# Substitutions in a minibinder against structural protein P5

The target was structural protein P5, represented here by a sequence that may be one domain of it.

Target sequence: MTAIQETRGIRNNNPGNIRHGDDWNGLAEKQPDASFCTFTEPRWGIRALAKTLLTYQRRRGIHTVRGIISRWAPPSENDTHSYIHHVAHFVGVDADETIRVEDHLFPLVSAIILHENGNNPYSNETILEAIRMARG

Starting minibinder, 93 residues: MRLSKEEKEKIVESIKKDLEELKKKHKGGPSDKEELKKEIRKFIKKNFPKRLVKGLIAVFYAQVDYIFSGKKTPDEAFDDLLKMGKAIVEIYL

Computed backbone of the complex, before any changes:
């Protein structure tokens, strides 16, 4: 058995490190992390991440990787420049290229999980299921 | 656009055939990462709508990278590509 490094996000089933405040589906009854939500299963935490990205475009008109990541991980708390670069590179678009979030949701979510946690331990099936749930 | 169940099944069968052909071509494991990436890009463009191609290249190329880093066997990677392709047809088409 190989020991798997568990980051805070992976431990919380919240690989996007979503903070408390919203009443997400799948929140665990106990919330042991003071800063970040704990979900009962990874699919719920990943769904919340995907839903947030969709909301950025739908309600705030954000259509670029730079815009998405600047909102998701503001420079006051993050190395936002590096984050933007990693996500844009992973997705294969220029940071300022207009994209439809719905069409890029899979690589966007994957890139954010990788950046936030240093790895992505989830199967592509789990990520795609969560995306289906977020879209519908 | 919405596809019928029958149309989706035809695309899934095309995906399966194309991946089996690539798997056969690279029997014993692929030797050239950039060549396999080019073949995967062609596979994506053939089987999926244009609007999805860029995003799919990113996640499909990760499987190629896993083969060459030793994180997955070629069989594991091709199986995952098939599973991914089927899920994408269901979710997006």
């Amino acid at each position: 058995m190989t020991a798997i490094q568990e980051t805070r996000g992976i431990r919380n089933n919240n690989p996007g490190n979503i903070r408390h405040g919203d009443d997400w589906n799948g929140l665990a009854e106990k919330q042991p992390d003071a800063s970040f939500c704990t979900f009962t299963e990874p699919r719920w935490g990943i769904r919340a991440l995907a839903k947030t990205l969709l909301t950025y475009q739908r309600r705030r008109g954000i259509h670029t990787v730079r815009g998405i990541i600047s909102r998701w991980a503001p420079p006051s708390e993050n190395d936002t420049h590096s984050y933007i670069h990693h996500v844009a590179h992973f997705v294969g678009v220029d940071a300022d290229e207009t994209i439809r979030v719905e069409d890029h949701l899979f690589p966007l979510v994957s890139a954010i999980i990788l950046h936030e946690n240093g790895n992505n331990p989830y199967s592509n099936e789990t990520i795609l299921e969560a995306i289906r749930m977020a879209r519908g | 656009m919405r596809l019928s169940k029958e149309e989706k099944e035809k695309i899934v069968e095309s995906i399966k055939k194309d991946l089996e052909e690539l798997k056969k071509k690279h029997k014993g494991g692929p030797s050239d990462k950039e060549e396999l990436k080019k073949e995967i890009r062609k596979f994506i463009k053939k089987n999926f709508p244009k609007r999805l191609v860029k995003g799919l290249i990113a996640v499909f190329y990760a499987q190629v990278d896993y083969i060459f880093s030793g994180k997955k066997t070629p069989d594991e990677a091709f199986d995952d590509l098939l599973k991914m392709g089927k899920a994408i047809v269901e979710i997006y088409l």

The site was mostly helical. It combined hydrophobic target residues, including F90, F106, P107 and L128, with charged ones, including E97, D103, E125, R132 and R135. The binder faced this surface with helices 3 and 4.

All structures and binding effects described here were computed, and none was measured. Each mutant was built on, and compared with, the working design, meaning the best-ranked sequence up to that point.

## 1. R51D, K54R and A58V

Together, R51D, K54R and A58V in helix 3 were predicted to impair binding. Binder R51 and K54 had formed salt bridges with target D103 and E97, respectively, while A58 had rested against target F90 and V91. The mutant could not be placed reliably, so its contacts were unknown. An aspartate facing D103 may have turned attraction into repulsion, but that substitution was not tested alone. The starting sequence remained the working design.

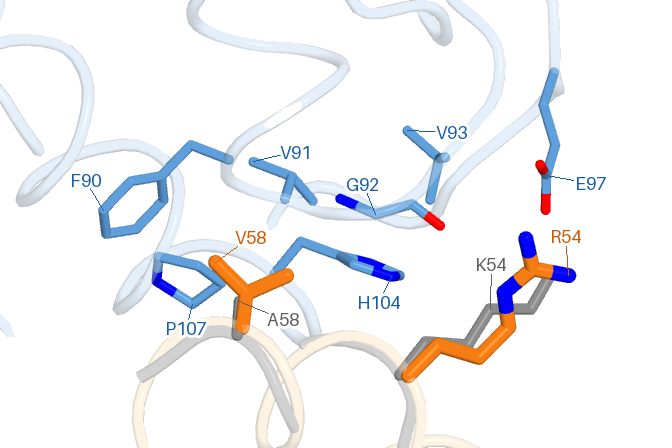
A58V and K54R are laid onto the earlier design's pose near target F90, V91 and E97, with old side chains gray, new ones orange and target residues blue. Each close-up shows one of several predicted models, with close polar atoms joined by dashes; a bond that most other predictions lack is treated as absent in the text.

## 2. A58N

A58N, in helix 3, gave a predicted gain in binding. Alanine had offered only a methyl group to target F90 and V91. Asparagine kept the F90 packing and hydrogen-bonded to the backbone of target H89 and F90, while binder V59 also gained contact with F90. The short amide probably suited this spot because main-chain polar groups lay within reach. A58N was carried forward.

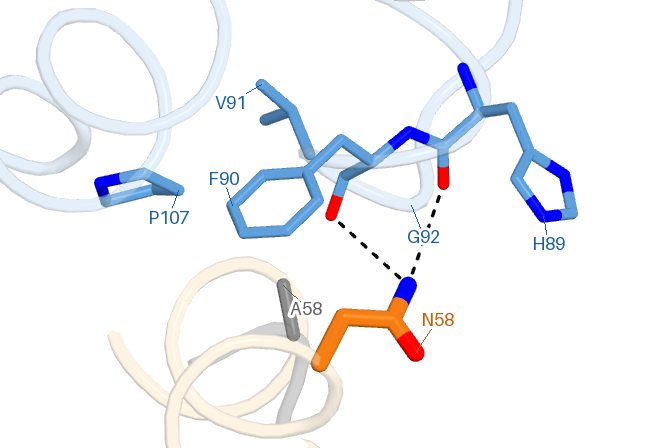
A58N is shown beside target H89, F90 and V91.

## 3. V59N

V59N, at the next position in helix 3, made a far poorer predicted binder. Valine had sat against target F90, F106 and P107. Asparagine still touched both phenylalanines and hydrogen-bonded to target S110, but lost P107. One hydrogen bond probably could not repay the cost of stripping water from an amide in such hydrophobic surroundings. V59 was retained.

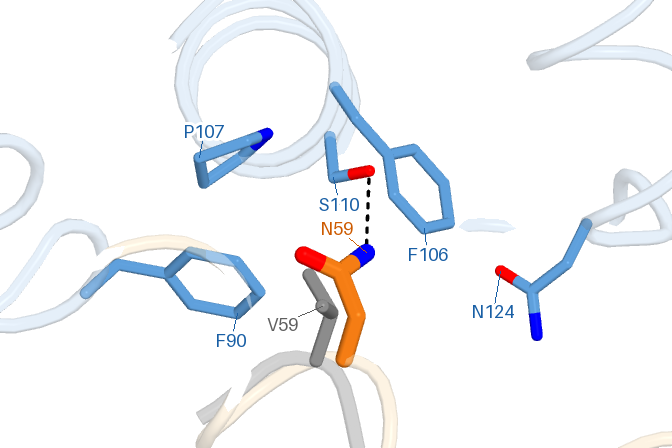
V59N is shown among target F90, F106, P107 and S110.

## 4. I88Y

The helix 4 substitution I88Y was predicted to impair binding severely. Isoleucine had packed against target F106, and with tyrosine no dependable bound arrangement emerged. A long, rigid ring ending in a hydroxyl may have been too bulky or too polar for that space. The working design kept I88.

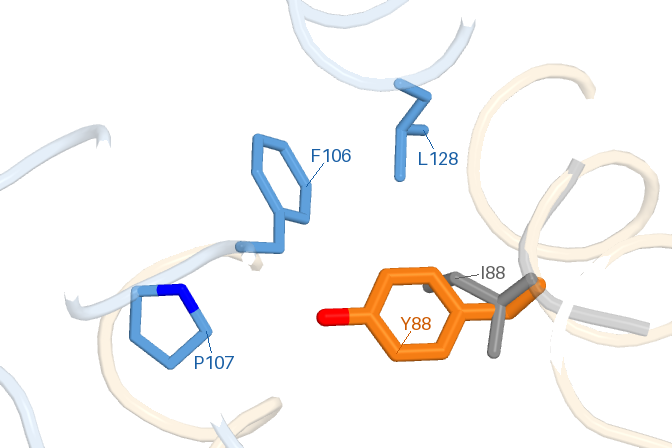
I88Y is shown with target F106, P107 and L128.

## 5. V59F

V59F produced a large predicted loss of binding. Valine's contacts with target F90, F106 and P107 gave way to a model too uncertain to interpret. Because phenylalanine is also nonpolar, the result suggested that hydrophobicity was not enough at this helix 3 position, and that size and shape mattered too. The mutant was set aside.

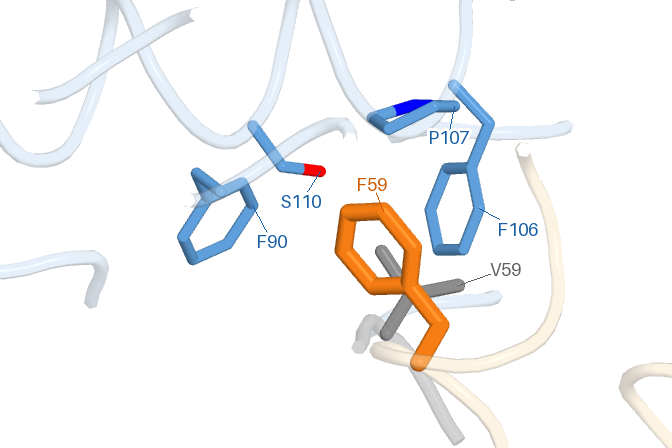
V59F is shown near target F90, F106, P107 and S110.

## 6. K83E

K83E, a charge reversal in helix 4, left predicted binding about the same. Lysine had lain against target E125, whereas glutamate made no persistent contact with the target. The lysine contact apparently contributed little, and the new carboxylate may have avoided E125 by turning toward solvent. K83 stayed in the working design.

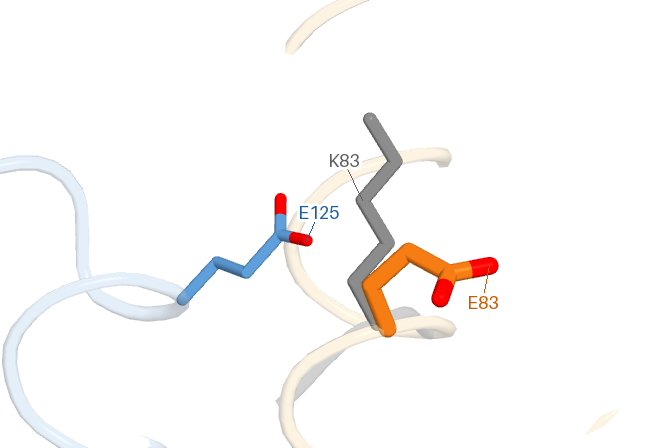
K83E is shown opposite target E125.

## 7. A87M

A87M, one turn further along helix 4, produced a large predicted gain in binding. Alanine had reached only target L128. Methionine kept that contact and extended to target E125 and E129. Its long, flexible side chain probably covered surface that alanine had left open, since even glutamates offer nonpolar methylene groups for packing. A87M joined A58N in the working design.

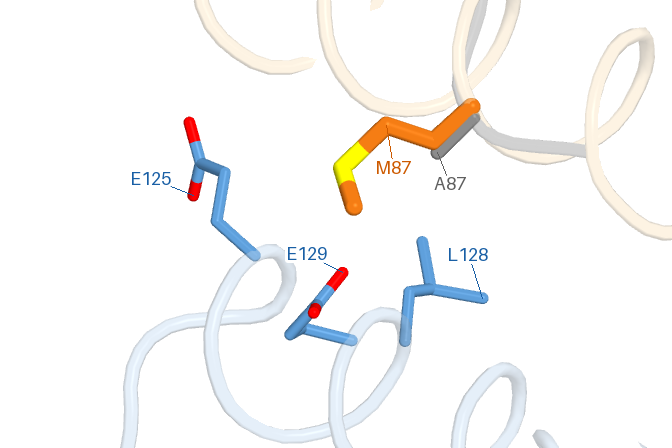
A87M is shown with target E125, L128 and E129.

## 8. E90D

Shortening an acidic side chain in helix 4 with E90D made no appreciable difference to predicted binding. Binder E90 had paired with target R132 in the starting model but had no stable contact in the working design. Aspartate formed a salt bridge to R132, perhaps one too exposed to water to add much. The substitution was not adopted.

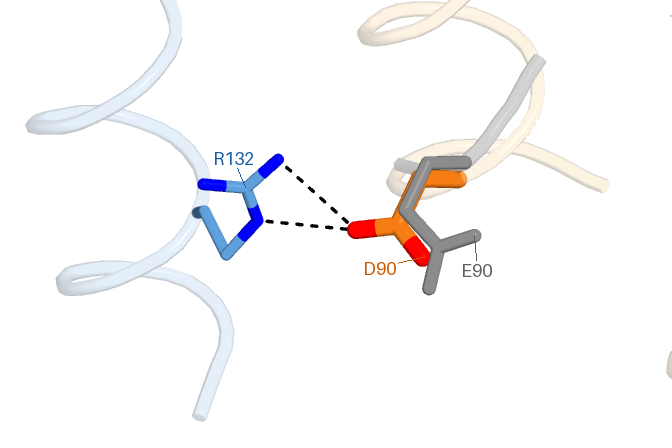
E90D is shown beside target R132.

## 9. V59Y

The V59Y mutant was a much poorer predicted binder. Valine had fitted against target F90, F106 and P107, but with tyrosine the binder's position on the target was uncertain. The resemblance to V59F supported the inference that there was too little room for an aromatic ring, while V59N argued against a small polar group. Valine was again retained.

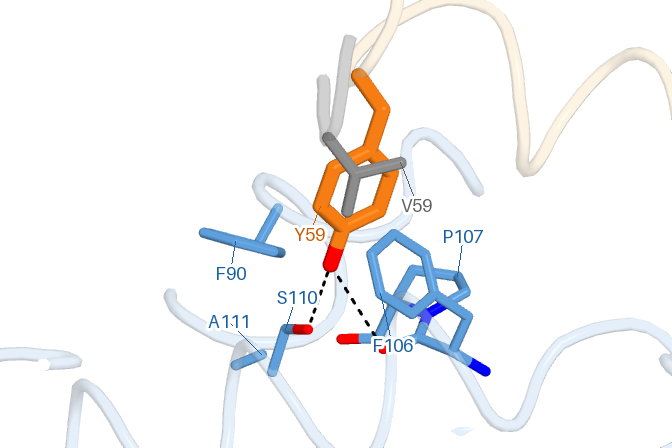
V59Y is shown among target F90, F106, P107, S110 and A111.

## 10. R2H

R2H, in the loop at the binder's N terminus, was essentially neutral for predicted binding. Arginine had been close to the similarly charged target R135, and histidine had no lasting target contact. Any repulsion relieved was presumably weak, as might be expected where the chain can move away. The working design was unchanged.

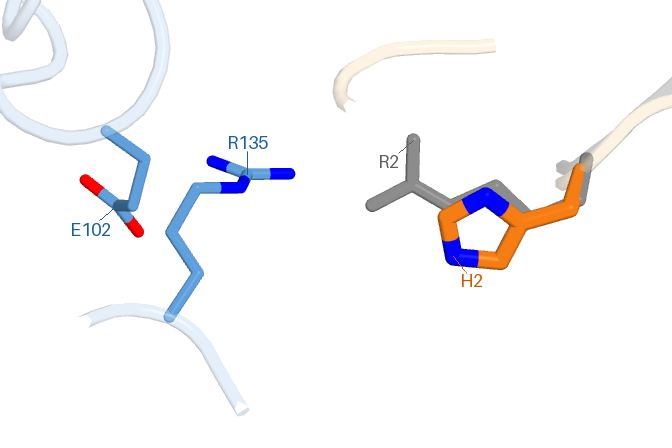
R2H is shown near target E102 and R135.

## 11. K54R, A62Q and Y92F

K54R and A62Q in helix 3, combined with Y92F in helix 4, were predicted to improve binding. Binder R54 preserved the salt bridge to target E97. Q62 only grazed target F90, where alanine had made no consistent contact. In the working design, binder Y92 had packed against target D103 and R135, whereas F92 met target D103, L105, F106 and I131.

Removing the hydroxyl may have let the ring settle into a more hydrophobic patch. That was the largest change in contacts, although no mutant separated its effect from those of the other substitutions. All three were carried forward.

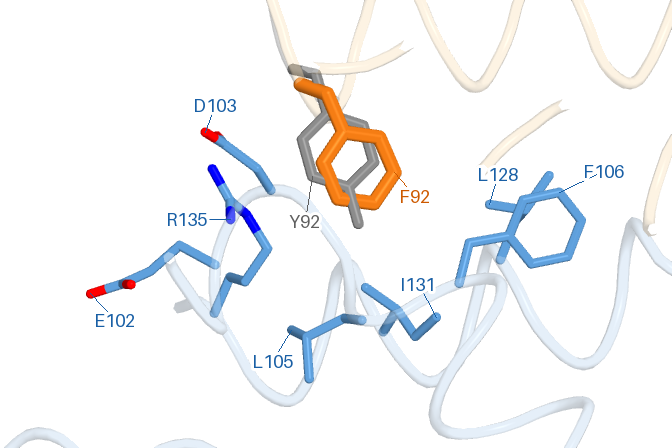
Y92F is shown with target D103, L105, F106, I131 and R135.

## 12. R54E, Q62M and K83R

With R54E and Q62M in helix 3 and K83R in helix 4, predicted binding stayed about level. The salt bridges from binder R54 to target E97 and from binder K83 to target E125, both present in the working design, disappeared. E54 merely brushed target V91 and G92, and R83 scarcely reached E125. Meanwhile, binder M62 packed against target F90 and L114. New hydrophobic contact may have offset the lost charge pairs, or each effect may have been small. None of the substitutions was kept.

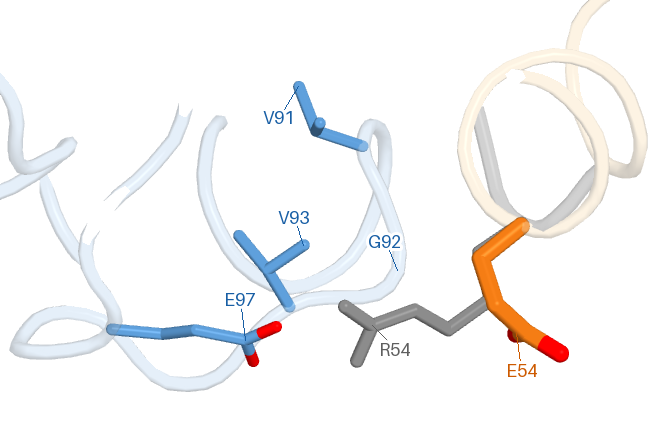
R54E is shown near target V91, G92, V93 and E97.

## 13. M84F

M84F, in helix 4, was predicted to impair binding sharply. Methionine had contacted target F106 and N124, but phenylalanine kept only N124. Elsewhere, binder M87 lost target E129 and binder F92 lost target D103. The rigid ring probably could not follow the path of the flexible methionine and may have shifted the helix against the target. M84 was retained.

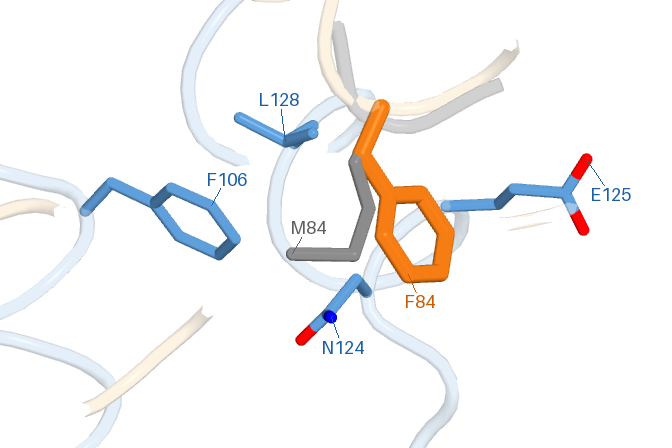
M84F is shown among target F106, N124, E125 and L128.

## 14. K83N

The K83N mutant was neither a better nor a poorer predicted binder. Lysine's salt bridge with target E125 was reduced to a glancing contact from the shorter, neutral asparagine. As with K83E, this suggested that the interface depended little on a positive charge at this helix 4 position. The working design stood.

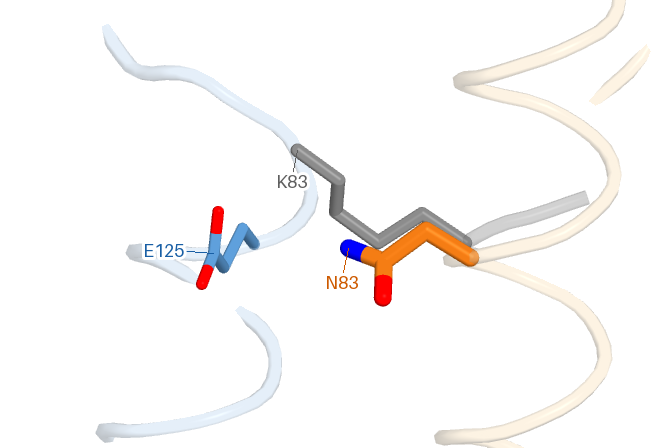
K83N is shown beside target E125.

## 15. L52V, R54F and I91L

L52V and R54F in helix 3, together with I91L in helix 4, gave a large predicted loss of binding. Binder V52 still packed against target D103, and binder L91 kept both the packing with target L128 and R132 and the backbone hydrogen bond to target R135. F54 lost the salt bridge to target E97 and only skimmed target V91 and G92. Binder I88 also lost contact with L128.

The missing salt bridge was an incomplete explanation, since mutant 12 had lost it without a net penalty. Subtler packing changes may have contributed, but the contacts did not identify one cause. The mutant was dropped.

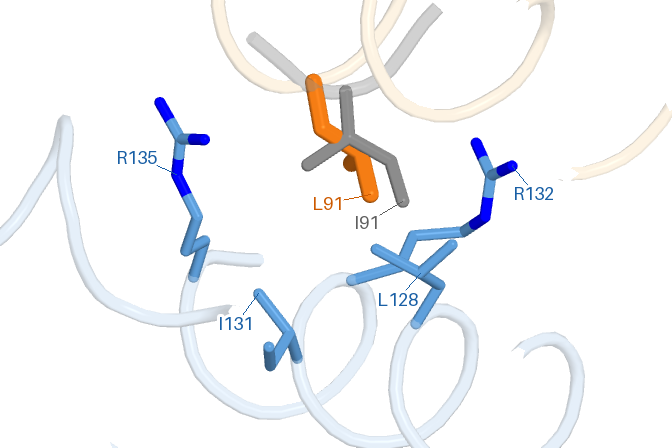
I91L is shown with target L128, I131, R132 and R135.

## 16. L52Y, R54G and K83L

Combining L52Y and R54G in helix 3 with K83L in helix 4 made a poorer predicted binder. Binder Y52 kept the packing against target D103 and added a hydrogen bond to it. G54 gave up the salt bridge to target E97, L83 replaced the one to target E125 with simple packing, and binder F92 lost contact with D103. Glycine may also have loosened helix 3, though the three effects could not be separated. The working design was kept.

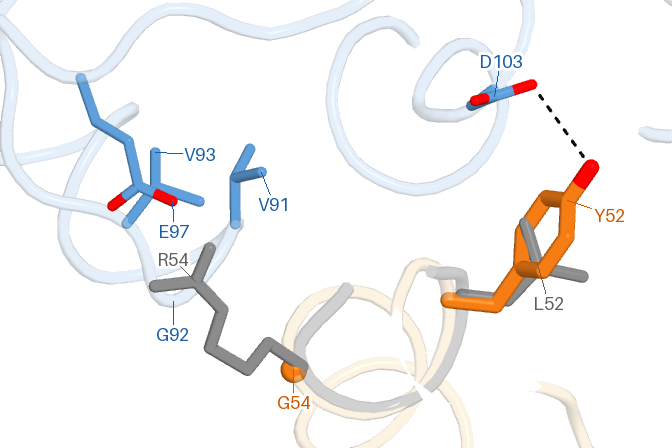
R54G and L52Y are shown near target V91, G92, E97 and D103.

## 17. M87L

M87L had little effect on predicted binding. Leucine maintained methionine's packing against target E125 and L128 but did not reach E129. Nearby in helix 4, binder E90 gained packing and a salt bridge with target R132, which may have compensated. Both leucine and methionine extended beyond alanine's reach, suggesting that nonpolar bulk mattered more than the particular residue. M87 stayed.

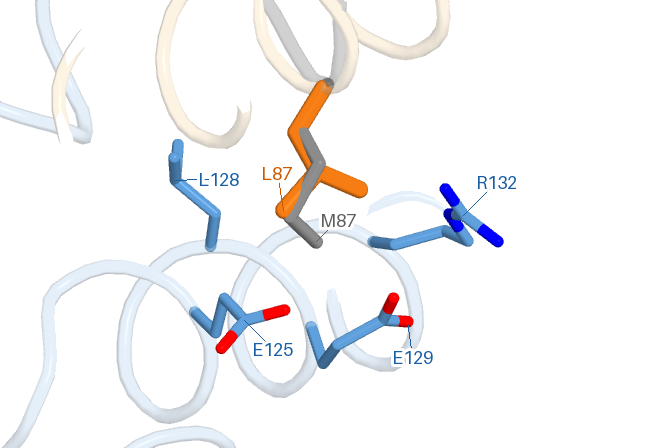
M87L is shown with target E125, L128, E129 and R132.

## 18. R54Y, M84L and F92E

R54Y in helix 3, with M84L and F92E in helix 4, was predicted to impair binding greatly. Binder R54 had paired with target E97, M84 had touched target F106 and N124, and F92 had lain against target D103, L105, F106 and I131. No trustworthy complex was obtained for the mutant. A carboxylate would be expected to fit poorly among hydrophobic residues and beside D103, but the other substitutions could also have contributed. None was carried forward.

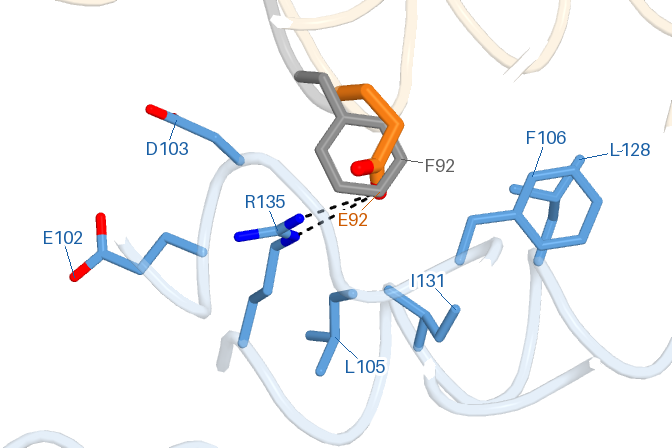
F92E is shown among target D103, L105, F106 and I131.

## The resulting design

The best design overall was mutant 11, which carried K54R, A58N, A62Q, A87M and Y92F relative to the start. It was a far better predicted binder than the starting sequence, and its interface was modelled with confidence.

Final sequence: MRLSKEEKEKIVESIKKDLEELKKKHKGGPSDKEELKKEIRKFIKKNFPKRLVRGLINVFYQQVDYIFSGKKTPDEAFDDLLKMGKMIVEIFL

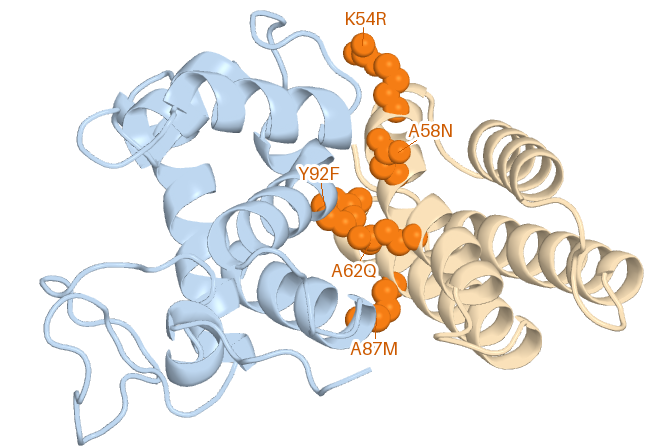
The whole final complex is shown with the target pale blue, the binder pale orange and the side chains that differ from the start as orange spheres.

## What this target wants from a binder

The predictions favored closely fitted hydrophobic packing around target F106, supplied by binder V59, M84, I88 and F92. They preferred compact valine at position 59, flexible methionine at 84 and aliphatic isoleucine at 88. Phenylalanine at 92 also reached target L105 and I131, although its support came only from combined substitutions.

Beside this core, they favored methionine or leucine at binder position 87, against target E125 and L128, and asparagine at 58, hydrogen-bonded to the backbone of target H89 and F90. Binder R51 and R54 complemented target D103 and E97, but their individual worth was unresolved. Binder positions 2, 83 and 90 tolerated the single substitutions tried.

The clearest things to avoid were aromatic rings at binder positions 59, 84 and 88 and a polar amide at 59. Less certainly, the predictions disfavored acidic residues at 51 and 92. They favored extending the packing around the core while preserving the size and nonpolar character of the side chains within it.